Side-chain swaps in a minibinder against a small RNA 2'-O-methyltransferase

A tryptophan near the N terminus was the most distinctive residue of the site examined on the target, a small RNA 2'-O-methyltransferase from Pseudomonadota. Around it lay hydrophobic helical residues and loops containing proline, arginine and histidine.

Target sequence: MTGWLHAQRLDAVRDVIRDRHARSVLDLGCGDGDLLVRIARENGVERVVGIDVCARSLERLRARLDADGPPHATVEILHASLLDAPDRLCGFDCAVLVETIEHLDAGRLGAFERAILGRLRPSTVVVTTPNAEFNALLGVPAHRFRHPDHHFEWDRARFRRWARGAAGRHGYHVGCFDIAGCHPQLGGASQMAVFDLSAPDTGRRTDEADGDHVDDVDVGR

The starting design was a helical minibinder of 66 residues: MSEADKKTVRKLVKKMKGRFSDVENSKEKKSKYENHDLYEAAASEFIEFISKLPVSAMPFIMRVVA

In silico complex, binder last:
Amino acid sequence: MTGWLHAQRLDAVRDVIRDRHARSVLDLGCGDGDLLVRIARENGVERVVGIDVCARSLERLRARLDADGPPHATVEILHASLLDAPDRLCGFDCAVLVETIEHLDAGRLGAFERAILGRLRPSTVVVTTPNAEFNALLGVPAHRFRHPDHHFEWDRARFRRWARGAAGRHGYHVGCFDIAGCHPQLGGASQMAVFDLSAPDTGRRTDEADGDHVDDVDVGR
Amino acid sequence: MSEADKKTVRKLVKKMKGRFSDVENSKEKKSKYENHDLYEAAASEFIEFISKLPVSAMPFIMRVVA
């Protein structure tokens, strides 16, 4: 069962996959496969690999895949740390990390960045995470995270600073977007960074054109 | 902003805060996807409603949420 905000989050990620014409997709932190099963049926997607540390979530995912019947795409499920994804997964068209990085210890974020952007180097990487500025609209007290298992929740300035730094360190272009709701002053319930090895096509976006510059991580809203 | 809209905002905020309090008091924490559903479900109706309101309503909305 997918709530309105989460459906918008998943749709935003699927839009990127489609707009980049990704044929191979890594779902890093795939959980019970709410996104993965949708990706596996996306037109043009030929291969999906899901990776997660939670065996119980993966049991539910396998049961879901069995019940749904075989998708067009080849699906592989790995029980492992996303930080230790095997080298055979290098060079995928797209990797997605949906609501995943906030579960990492902050001291390990550099290792995550190096493993994904440095070693695996997908053509496109999509990262979503909570927008702390939106917490008030969700009824979350000011001194609390949305979930006790979150190790951090960033405002948009902090997330964009990280995204720009990570992109620069590894030779990616990056744009940042509000997703899962849209509030003029507070943004969305989540925020999304899209990293691309090649400069994105400026004619395909509805927002401000970014012009092919590698250093411009503020796409504007 | 109409008085009817203000009344609706107050009603939805009360509902959302009650749901958040119930989740926090349960002591039972689930997978990341289940927690998204618990915390966001009550908020979804509120967020959808205020998305239709003009920007000028935001100071009132934030006062009610605080």

Nothing was measured at the bench, and all structures and effects on binding were computed predictions. Each mutant was built on the running best and compared with it.

(1) E24R, applied to the starting design, yielded a far tighter predicted binder. The start had no reliably placed complex, whereas the mutant docked with R24, in helix 1, against target R144. Arginines can stack despite their like charges, but this contact did not readily explain so large a gain. The mutant became the running best.

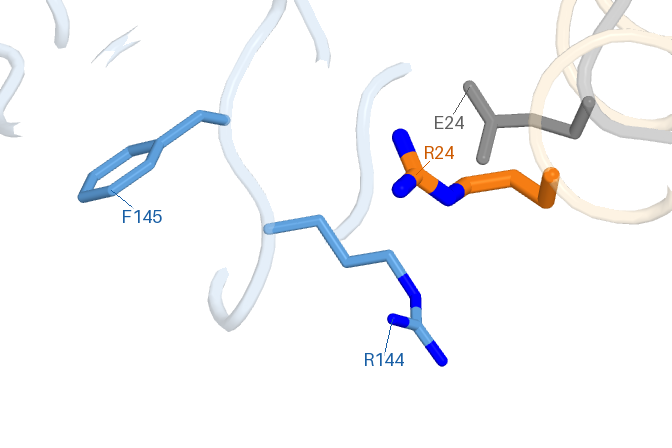
E24R beside target R144 and F145, with the old side chain in gray, the new one in orange and target residues in blue. Throughout, dashed lines are the polar contacts of just the one model drawn; the text follows the consensus of the predictions, so the two can differ.

(2) F20V gave what was likely a much poorer binder than the running best. F20, in helix 1, had rested on target V140 and P141, whereas valine met G139 in a shifted pose. Binder N35 and Y39 made new contacts, but K32 left target P148 and Y33 lost its hydrogen bond and packing with target D149. Valine was probably too short to hold the loop in the same way, and F20 was retained.

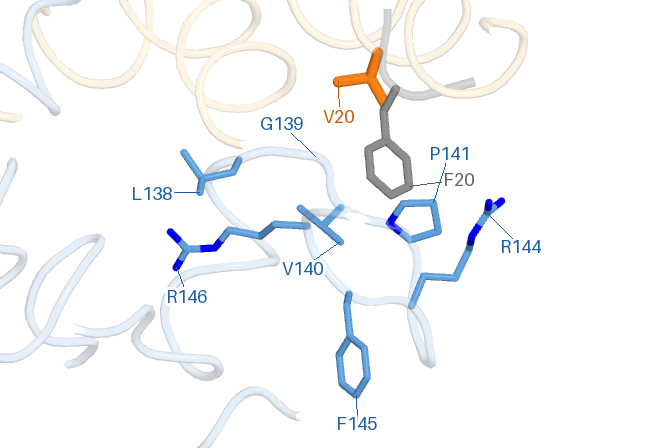
F20V and the target stretch from L138 to R146, including V140 and P141.

(3) When S44W was made, predicted binding went down sharply. S44, in helix 2, had fitted against target G3 and W4 and hydrogen-bonded to the L5 backbone. Tryptophan touched G3 and L5 but gave up both the bond and W4, suggesting that the start of this target helix suited a compact polar partner. The swap was dropped.

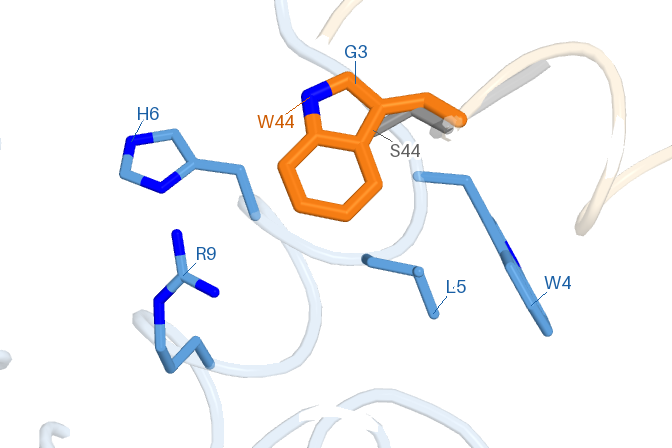
S44W with target G3, W4, L5, H6 and R9.

(4) Swapping in K17E/I47V left a much weaker binder in the model. Position 17, in helix 1, only grazed target G139 with either side chain. I47, in helix 2, had reached a hydrophobic cluster of target W4, L5, F134, L137 and L138, and valine, one carbon smaller, fell short of L137 and L138. Underfilling was a plausible cause, although the charge reversal was not tested separately. Neither swap was kept.

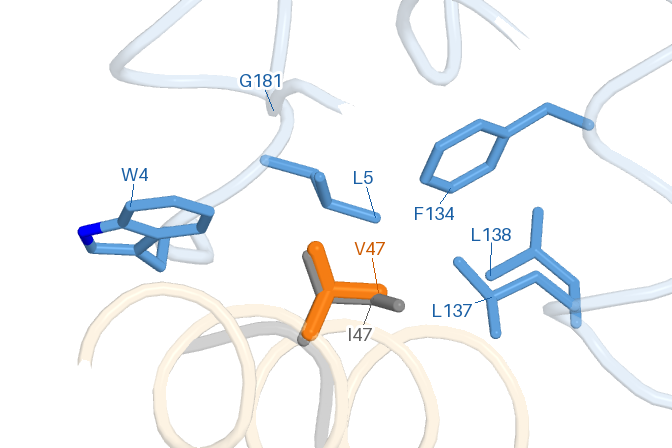
I47V among target W4, L5, F134, L137 and L138.

(5) In silico, M58S did not appreciably alter affinity. M58, in helix 3, had leaned on target H183, and serine hydrogen-bonded to the same residue. Histidine offers both a flat ring and polar nitrogens, so one interaction may have compensated for the other. The running best kept M58.

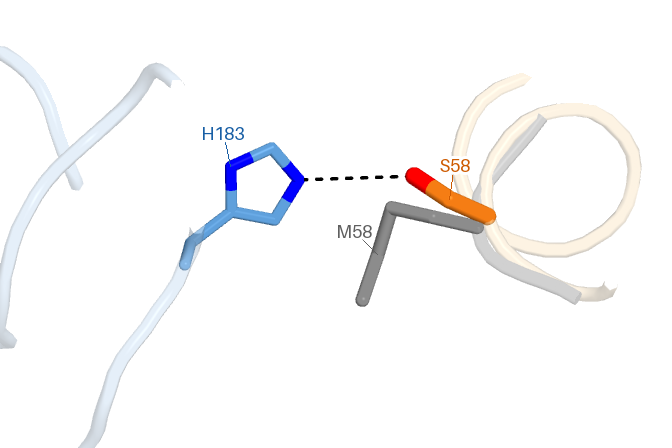
M58S next to target H183.

(6) In the F46Y/E48L mutant, predicted recognition of the target was far poorer than in the running best. Both helix 2 positions kept their target partners: Y46 lay against L137 and added a hydrogen bond to its backbone, while L48 stayed on W4. Binder S44 gained a bond to the W4 backbone, and binder S51 lost touch with W4. These modest changes did not account for the drop or single out either swap. Both were discarded.

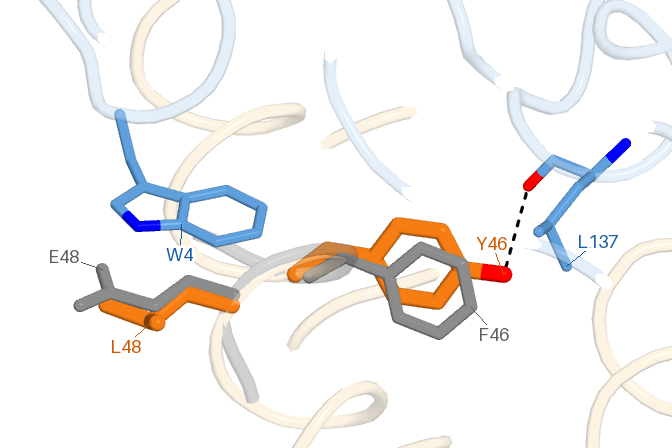
F46Y/E48L with target W4 and L137.

(7) H36R yielded a far looser modelled binder. H36, in helix 2, had hydrogen-bonded to the backbone of target R146 while nestling against H147 and P148. Arginine kept H147 and formed a salt bridge with target D149, but lost the backbone bond and P148. Binder E40 picked up H147, and binder Y33 parted from D149. The new charge pair apparently did not repay these losses, and H36 stayed.

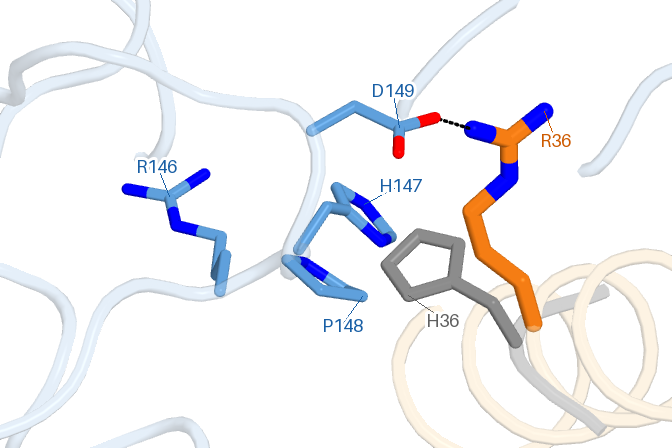
H36R with target R146, H147, P148 and D149.

(8) H36T was likely a much poorer binder than the running best. No dependable docking emerged, so threonine's contacts could not be assigned. Its short, branched side chain may have been unable to reach the target R146 backbone as histidine had. It was not carried forward.

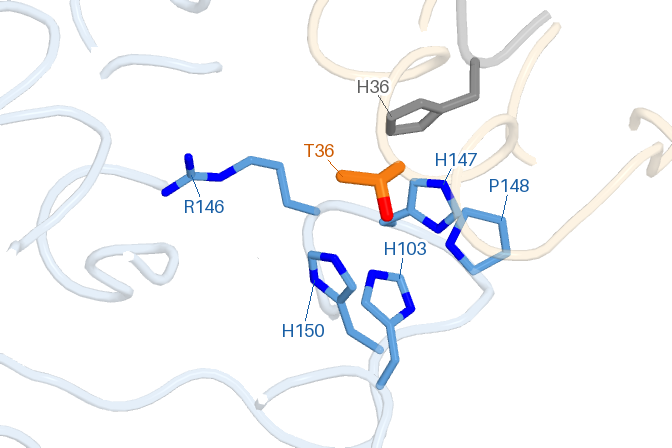
H36T, with the mutant laid onto the earlier design's pose, near target R146, H147 and P148.

(9) With H36L, computed binding went down. Leucine preserved the packing against target H147 and P148, but its side chain could not hydrogen-bond to the R146 backbone. The decline was milder than with arginine or threonine, suggesting that both shape and the bond contributed. Histidine was again retained.

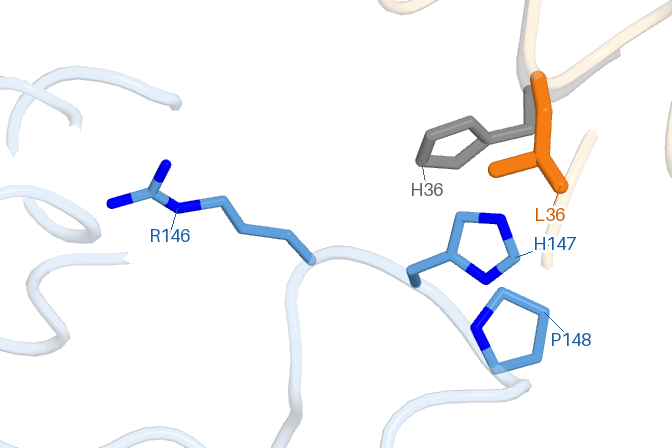
H36L beside target R146, H147 and P148.

(10) Swapping in I61V left a binder predicted to be about equally good. This helix 3 position only brushed target L137 before and after, so the deleted methyl group probably contributed little. The running best was unchanged.

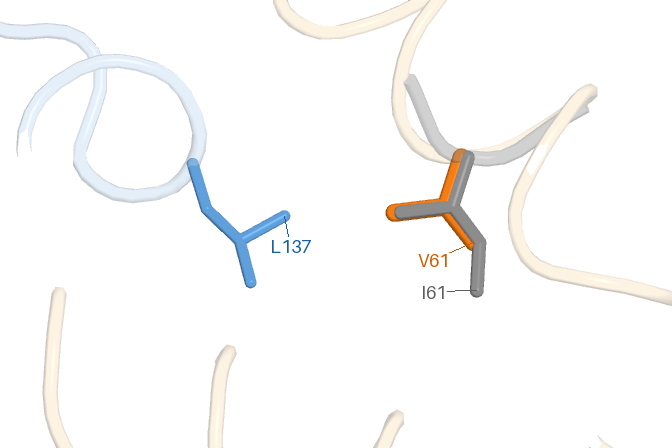
I61V near target L137.

(11) In silico, H36Y greatly lowered affinity. Tyrosine lay against target R146 without the backbone bond and no longer met H147 or P148, while binder E40 formed a salt bridge with target R9. The larger ring seemed unable to reproduce histidine's fit in the loop, and the swap was set aside.

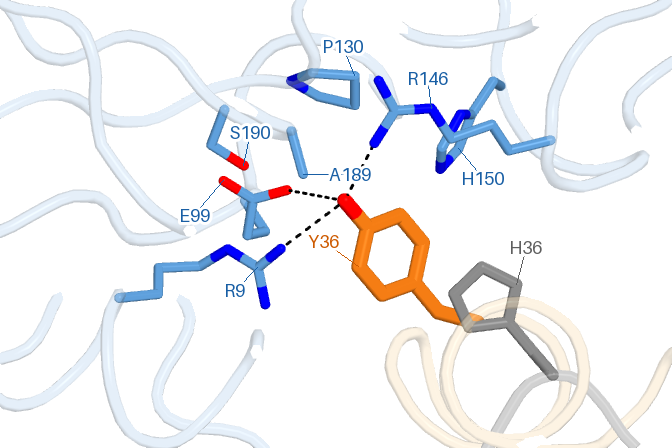
H36Y, with the old binder laid onto the new pose, among target residues including R9, R146 and H150.

(12) In the I47M mutant, predicted recognition was improved over the running best. Methionine met the same target residues as isoleucine, namely W4, L5, F134, L137 and L138, and binder S44 gained a hydrogen bond to the W4 backbone. A longer, more flexible chain may have settled better into the cluster, consistent with valine's shorter reach. I47M joined E24R in the running best.

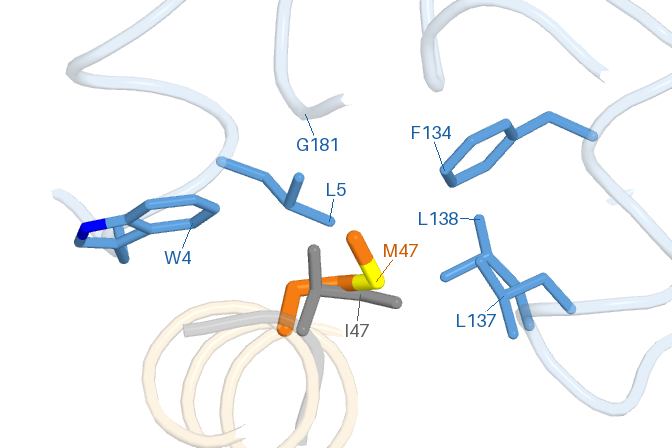
I47M among target W4, L5, F134, L137 and L138.

(13) F20K/M62L, applied to this binder, yielded far looser predicted binding. In the running best, F20 covered target V140, P141, R144 and R146. Lysine replaced that packing with a hydrogen bond to the R146 backbone, and binder H36 lost its own bond there. In helix 3, L62 kept target L137 but, unlike methionine, missed L186. Loss of the ring was a likely contributor given F20V, though the swaps were not separated. Neither was adopted.

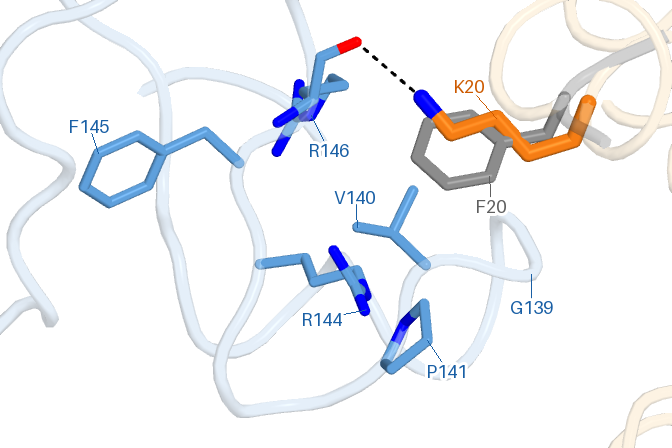
F20K with target residues including V140, P141, R144 and R146.

(14) F46W was likely on par with the running best. Tryptophan exchanged phenylalanine's packing against target L137 for a hydrogen bond to that residue's backbone. Binder K17 settled against target G139, while binder M62 lost L137 and L186. Gains and losses appeared to cancel, and F46 remained.

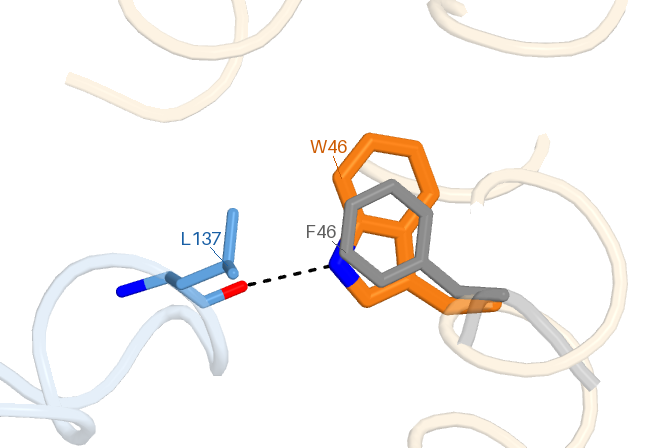
F46W beside target L137.

(15) When R24Y/S44D was made, predicted binding went up. Y24 stayed against target R144 without the like-charge pairing, reached P148 and hydrogen-bonded to the F145 backbone. D44 preserved serine's packing with target G3 and W4 and its bonds to the W4 and L5 backbone, and a carboxylate generally suits the free amide groups at the start of a helix. Binder V23 gained P148 as Y33 and H36 lost it, and binder M62 gained target A136. Either swap could have supplied the benefit, and both were kept.

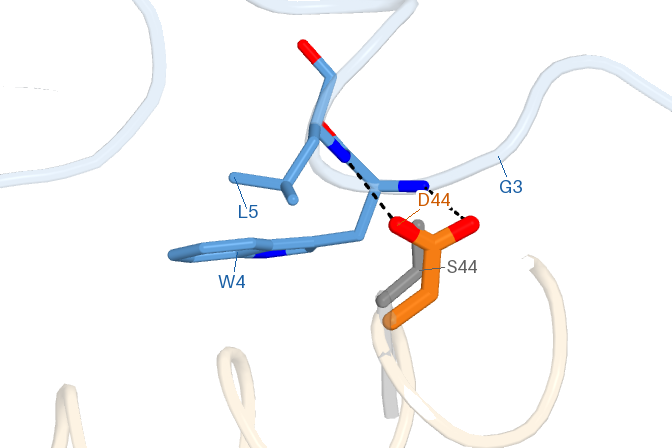
S44D with target G3, W4 and L5.

This last mutant was the overall best, differing from the start by E24Y/S44D/I47M. It had a confidently modelled interface and was predicted to bind far better than the starting design.

Final sequence: MSEADKKTVRKLVKKMKGRFSDVYNSKEKKSKYENHDLYEAAADEFMEFISKLPVSAMPFIMRVVA

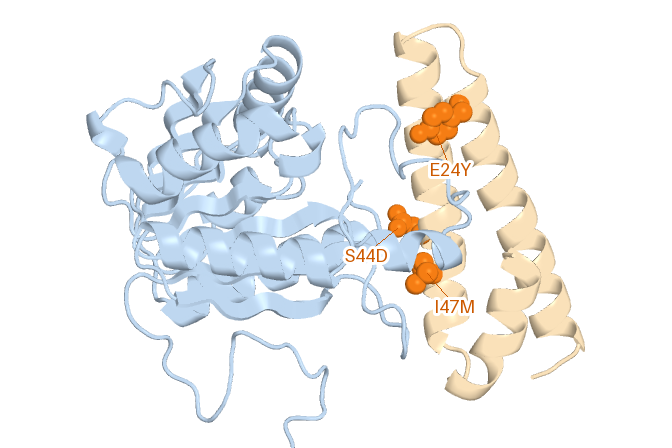
The whole final complex, with the target in pale blue, the binder in pale orange and the side chains of E24Y/S44D/I47M as orange spheres.

Overall, the predictions favored a binder that filled the target's hydrophobic cluster and held the neighboring loop. The cluster of W4, L5, F134, L137 and L138 was best served by a long, flexible nonpolar side chain at binder position 47. Nearby, position 44 called for a small hydrogen-bonding residue, serine or aspartate. Along the target loop from V140 to D149, the preferred binder residues were phenylalanine at 20 for broad packing and histidine at 36 for a backbone bond that no tested replacement reproduced. At 24, arginine did much better than glutamate, and tyrosine did better still when paired with D44. Positions 46, 58 and 61 tolerated the single swaps tried. The predictions argued against bulk at 44, removing the ring at 20 or replacing H36, and, less certainly, against shortening 47. New hydrogen bonds or salt bridges were not favored when they displaced the existing fit along the loop.